User: The target is a NIPSNAP domain-containing protein from Pseudonocardiaceae.
Target sequence: MEFRCIKVRLHPGRRARAVEWMRSFGERYSEAVEAMNNNGLRHEVVFLGSDADGDYLLMMQASDDFAATTRAFLNSTLPIDREALAVLDDIGERGQELPVLVQLHANE
Starting minibinder: DVLEEFREGLEEIRGTGNEEAVEEYEELLEMYQEAVEEAEDDDDPDEDVRRKIGALRFFLRFLIFRFLGR

Backbone model:
């Protein structure tokens, strides 16, 4: 299982839209899980942050094959994924991968 | 233009010798080219096609950063 962290710089004024989008997955939990199963995304945790240059999301993801996950997401016909493409296009200025320094897994 | 940027990115990634990176990037670039061609064949392209083009630009630039550090 591979992990990655993507820092998604938001366009100015898009903080509220991004928060609304992320919270919608909690409201549509079973639909979000269906989409994750369709593309192979195993885990996702999203954090909201700010710095002198504006707002950003930190999207921490886990997948066995991120290339396959990205391909399946881009080609998905699931409504939640088509909406995600639209929102990403609207709010995301650019993405930057942060390096993973260590992965630790407790036996629990 | 944007397509030229991504073609240059492919050549730079090829220069790294990382064959897995090349395969991942080429796949997305092919999808981008196909989406752009589909949009050009229609005077009023489907909103889904336009949004897919935007997402593909995002991911291609992400891969340039991932593999080239810029």
């Amino acid at each position: 299982m591979e992990f990655r962290c993507i820092k998604v710089r938001l366009h100015p004024g898009r903080r509220a839209r991004a928060v609304e989008w992320m919270r919608s997955f909690g409201e549509r939990y079973s639909e979000a899980v269906e989409a994750m199963n369709n593309n192979g995304l195993r885990h996702e945790v999203v954090f909201l942050g700010s710095d002198a240059d504006g707002d950003y999301l930190l999207m921490m993801q886990a997948s066995d094959d991120f290339a396959a996950t990205t391909r399946a997401f881009l080609n998905s016909t699931l409504p939640i994924d088509r909406e995600a493409l639209a929102v990403l296009d609207d709010i995301g200025e650019r993405g930057q991968e942060l390096p993973v320094l260590v992965q630790l897994h407790a036996n629990e | 233009d944007v397509l030229e940027e991504f073609r240059e990115g492919l050549e730079e990634i090829r220069g790294t010798g990382n064959e897995e990176a090349v395969e991942e990037y080429e796949e997305l670039l092919e999808m981008y080219q196909e989406a752009v061609e589909e949009a050009e064949d229609d005077d009023d392209p489907d909103e889904d096609v336009r949004r897919k083009i935007g997402a593909l630009r995002f991911f291609l630039r992400f891969l340039i950063f991932r593999f080239l550090g810029r």

Reply: All structures and outcomes here come from computational predictions, not measurements.

User: Would F59Y tighten or loosen the binder's grip on the target?

Reply: Neither, the predictions suggest. F59, on the binder's third helix, rests against the target's helical residues T70, F73, L74 and L88. Tyrosine keeps these neighbors except L88, while binder R51 picks up target L85. The retained ring probably does much the same job, and the start remains the working design.

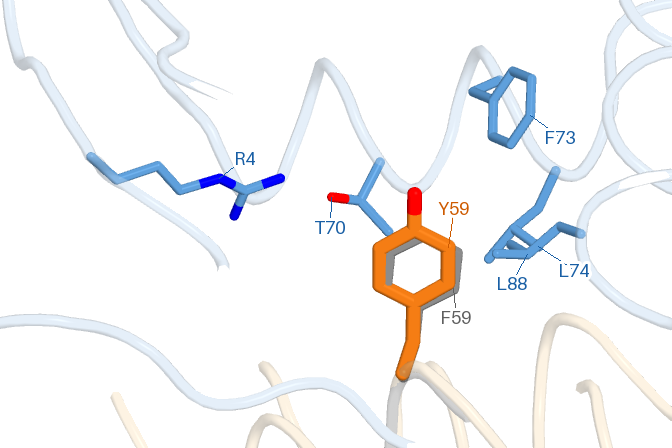
F59Y beside target R4, T70, F73, L74 and L88, with the old side chain gray, the new one orange and target residues blue. Throughout, dashed lines are the polar contacts of just the one model drawn; some don't hold up in repeat predictions, and the text doesn't count them.

User: Tell me what F58M+F62L does to affinity for the target.

Reply: It leaves predicted affinity about unchanged, so neither change is kept. Both positions are on helix 3. F58 touches target V8, L88, R94 and G95, whereas methionine reaches only G95. L62 keeps phenylalanine's contacts with the target's strand residues I6, Q96 and E97 and adds G95. Elsewhere, binder R51 gains target D89, F65 leaves target Q96, and R66 no longer sits near the like charge of target R4. Gains and losses may cancel.

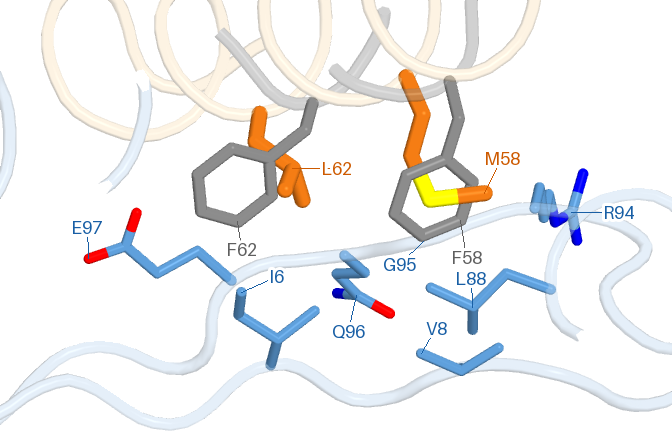
F58M+F62L with target I6, V8, L88, R94, G95, Q96 and E97.

User: Does L56W leave the binder binding better or worse than the working design?

Reply: Worse, as modelled. L56, on helix 3, makes a hydrophobic contact with target L74. The mutant has no reliable predicted placement on the target, so its contacts are unknown, but tryptophan may be too bulky here. Leucine stays.

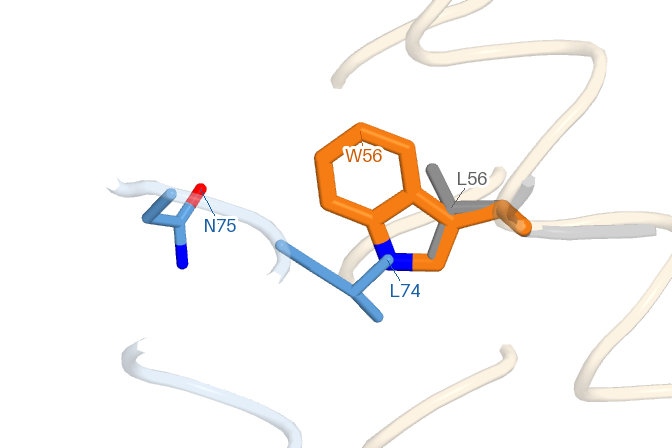
L56W with target L74 and N75.

User: Would M31T tighten or loosen the grip?

Reply: Loosen it, by prediction, so methionine stays. M31 reaches from the binder's second helix to the same target L74. No dependable complex emerges with threonine. Being shorter, more polar and less suited to a helix, it plausibly cannot cover that leucine.

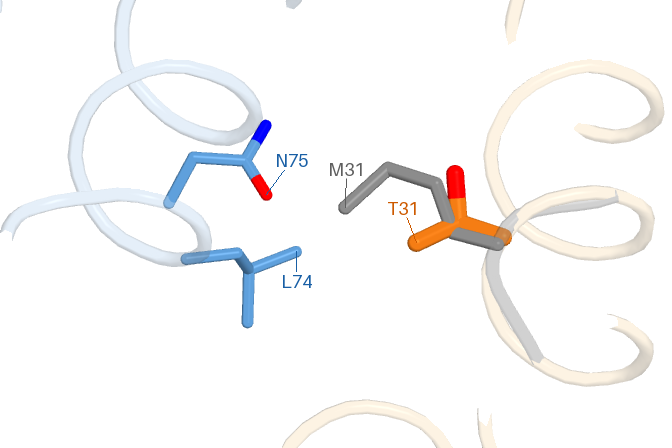
M31T with target L74 and N75.

User: What does M31F+F59L do to affinity?

Reply: It lowers predicted affinity, and the pair is dropped. Binder M31 and F59 both touch target L74, with F59 also meeting T70, F73 and L88. The mutant's position on the target is uncertain. Both new side chains are hydrophobic, so shape may be the issue, though neither change can be singled out.

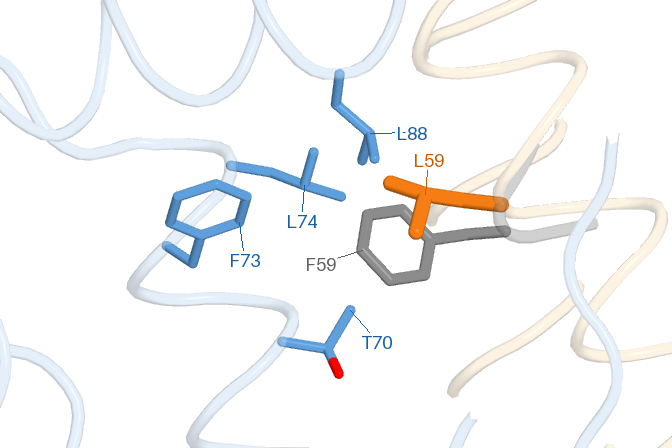
F59L with target T70, F73, L74 and L88.

User: Tell me whether A55Q binds better or worse than the working design.

Reply: Worse, in the predictions. A55, on helix 3, only grazes target L74 and L85, and the glutamine mutant yields no trustworthy binding arrangement. A longer, polar side chain probably fits poorly between those leucines. Alanine is retained.

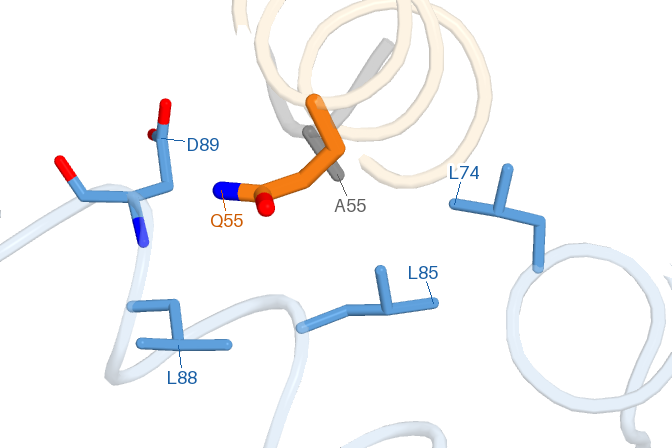
A55Q with target L74, L85, L88 and D89.

User: Would F58Y+F65M tighten or loosen the grip?

Reply: Neither, going by the computed result. Y58 keeps target L88, R94 and G95 but loses V8. Farther along helix 3, F65 lies against target Q96, while methionine finds no consistent partner. Binder R66 also stops packing against target E97, although their salt bridge survives. These contacts seem dispensable in this combination, and the working design is unchanged.

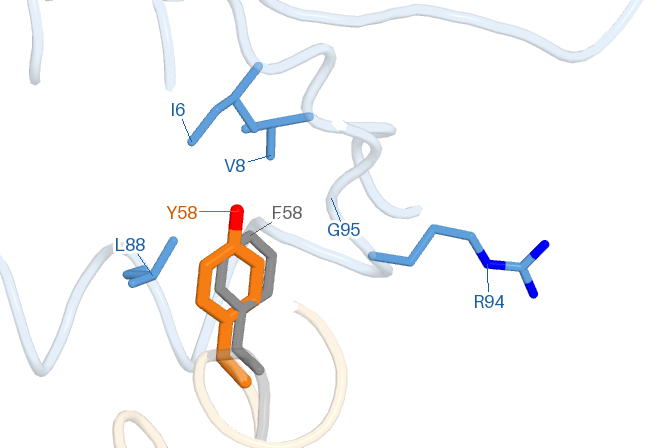
F58Y with target I6, V8, L88, R94 and G95.

User: What does F58I do to affinity?

Reply: It lowers the expected affinity, so F58 stays. The ring spans target V8, L88, R94 and G95, and with isoleucine the binder cannot be placed with any certainty. Since the mutants carrying methionine or tyrosine here hold their own, isoleucine's short, branched shape may be the problem.

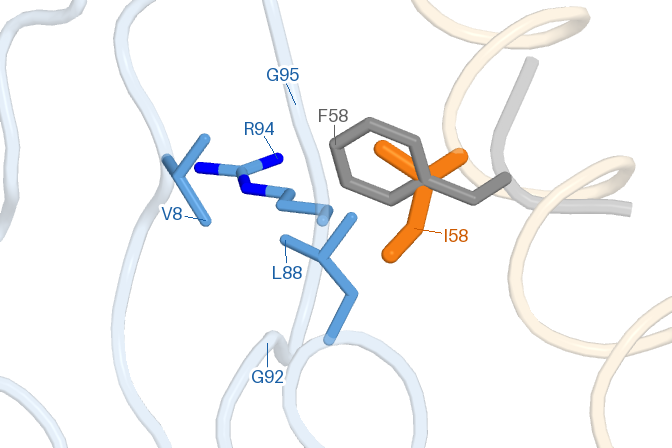
F58I with target V8, L88, G92, R94 and G95.

User: Does D48A bind better or worse than the working design?

Reply: Neither; predicted binding looks about equal. D48, early in helix 3, forms a salt bridge with target R82, which alanine merely brushes. Binder F62 also loses target Q96. The bridge appears to add little, perhaps because water competes for both charges. The change is not adopted.

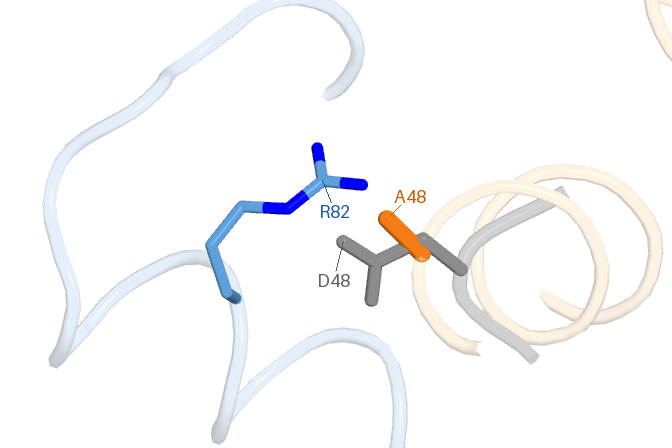
D48A with target R82.

User: Would F62D tighten or loosen the grip?

Reply: It is predicted to loosen it. Binder F62 covers target I6, Q96 and E97, and the aspartate mutant has no credible modelled fit. Aspartate removes hydrophobic surface and would bring a negative charge near E97, which could explain why it fares worse than the mutant carrying leucine. F62 remains.

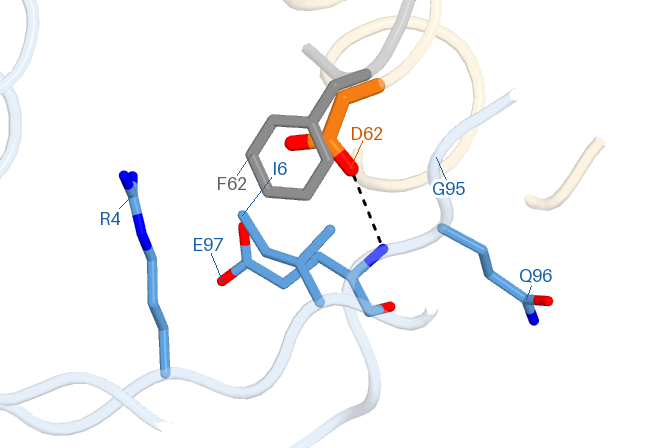
F62D with target R4, I6, G95, Q96 and E97.

User: Tell me what R51I does to affinity.

Reply: It raises predicted affinity. R51, on helix 3, touches target A86, while isoleucine nestles against both L85 and A86. A compact hydrophobic side chain likely suits this nonpolar stretch of target helix better than a flexible, charged one. R51I joins the working design.

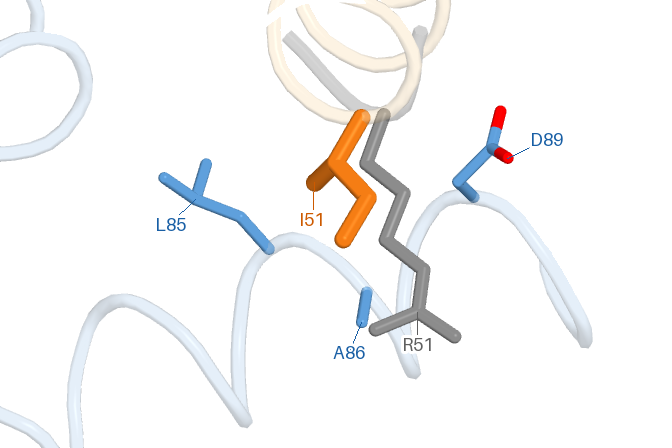
R51I with target L85, A86 and D89.

User: Does F58L+R66N bind better or worse than this working design?

Reply: Far worse, as predicted, and both changes are discarded. Binder F58 sits against target V8, L88, R94 and G95. R66, near the end of helix 3, forms a salt bridge with target E97 but also lies close to the positive R4. The mutant has no reliable placement. Losing the ring, the bridge or both could be responsible.

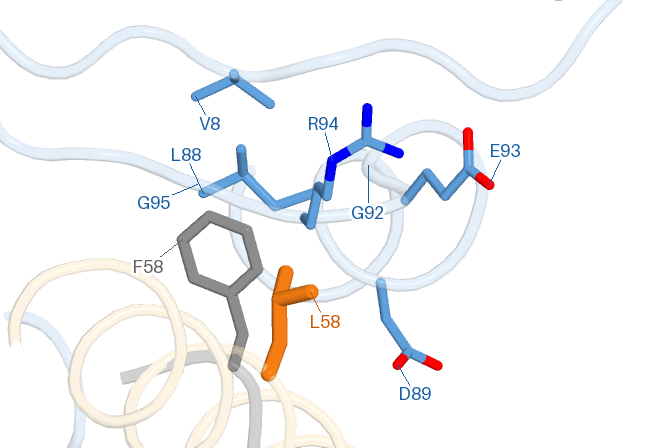
F58L with target V8, L88, D89, G92, E93, R94 and G95.

User: Would R66K tighten or loosen the grip?

Reply: Tighten it greatly, according to the predictions. Lysine keeps both the packing and the salt bridge with target E97, without arginine's close approach to target R4. Holding the attraction while easing the repulsion is a plausible explanation. The working design now carries R51I+R66K.

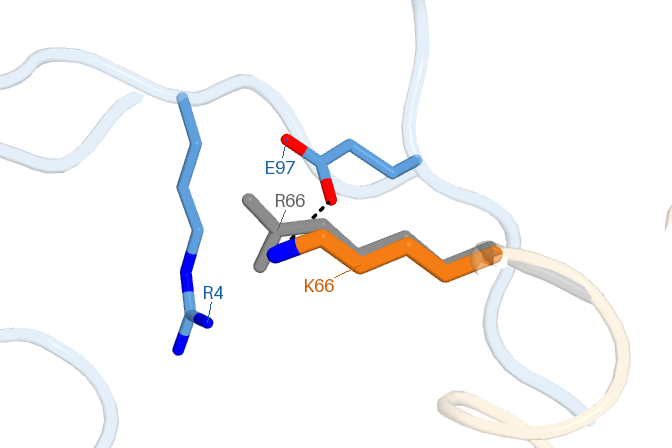
R66K with target R4 and E97.

User: What does F58L alone do to affinity?

Reply: It lowers predicted affinity sharply. In the working design, F58 touches the target's loop residue G92 as well as V8, L88, R94 and G95. Leucine leaves no convincing complex, even with K66 present, so this change alone is enough for a large loss. Like isoleucine, it may lack the reach of a ring or of flexible methionine. F58 is kept.

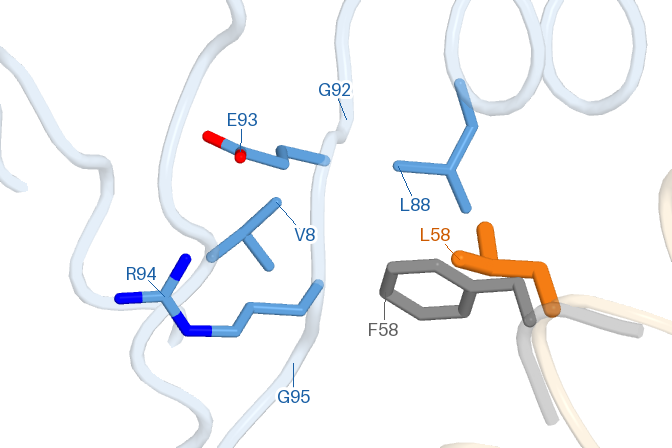
F58L with target V8, L88, G92, E93, R94 and G95.

User: Tell me whether L56F+F58H binds better or worse than the working design.

Reply: Far worse, in the computed comparison, so neither is carried forward. Binder L56 normally meets target L74, and F58 lies between the target's helix and strands. Where this mutant would sit is unclear. Phenylalanine may crowd L74, as suspected for tryptophan, and histidine offers a smaller, more polar ring, but their effects cannot be separated.

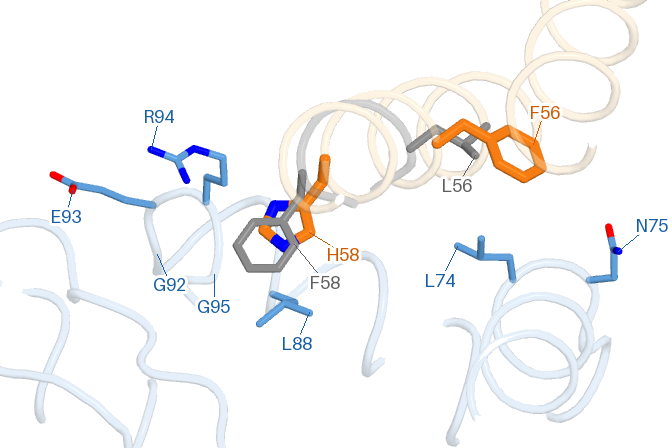
L56F+F58H with target L74, N75, L88, G92, E93, R94 and G95.

User: Would G54R+F58W tighten or loosen the grip?

Reply: Tighten it, as modelled. G54, on helix 3, scarcely reaches target D89, whereas arginine forms a salt bridge with it. W58 keeps target V8, L88, R94 and G95, adds D89, and uses its ring NH to hydrogen-bond to the backbone of G92. Binder M31 also regains contact with target L74. Either change could drive the gain, and both enter the working design.

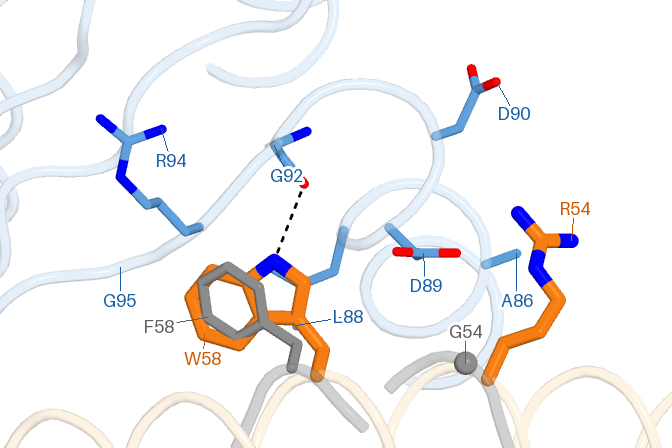
G54R+F58W with target A86, L88, D89, D90, G92, R94 and G95.

User: Which design is best overall?

Reply: The one carrying R51I+G54R+F58W+R66K. It is predicted to bind far better than the start, with a confidently modelled interface.
Final sequence: DVLEEFREGLEEIRGTGNEEAVEEYEELLEMYQEAVEEAEDDDDPDEDVRIKIRALRWFLRFLIFKFLGR

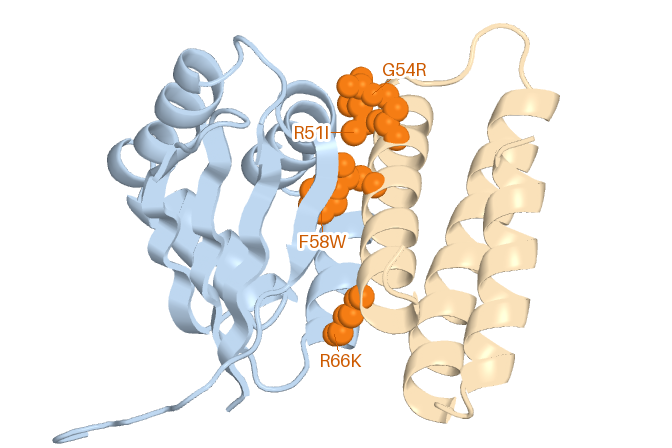
The whole final complex, with the target pale blue, the binder pale orange and the side chains that differ from the start as orange spheres.

User: What does this target want from a binder?

Reply: The predictions favor a helix laying large hydrophobic side chains across the target's helices and strands. Binder position 58 does best with a broad ring against target V8, L88, R94 and G95, namely phenylalanine or, alongside R54, tryptophan. Tyrosine and methionine are tolerated in the pairs tried. Position 59 takes phenylalanine or tyrosine against target T70, F73 and L74, and position 62 suits a hydrophobic residue over target I6. M31 and L56 cover target L74, with a small A55 nearby and I51 against target L85 and A86.

Around this core, the predictions favor lysine at binder position 66, pairing with target E97 while staying clear of R4, and possibly arginine at 54 for target D89. Binder D48's bridge to target R82 appears optional. They disfavor leucine or isoleucine at 58, aspartate at 62, threonine at 31, glutamine at 55 and tryptophan at 56.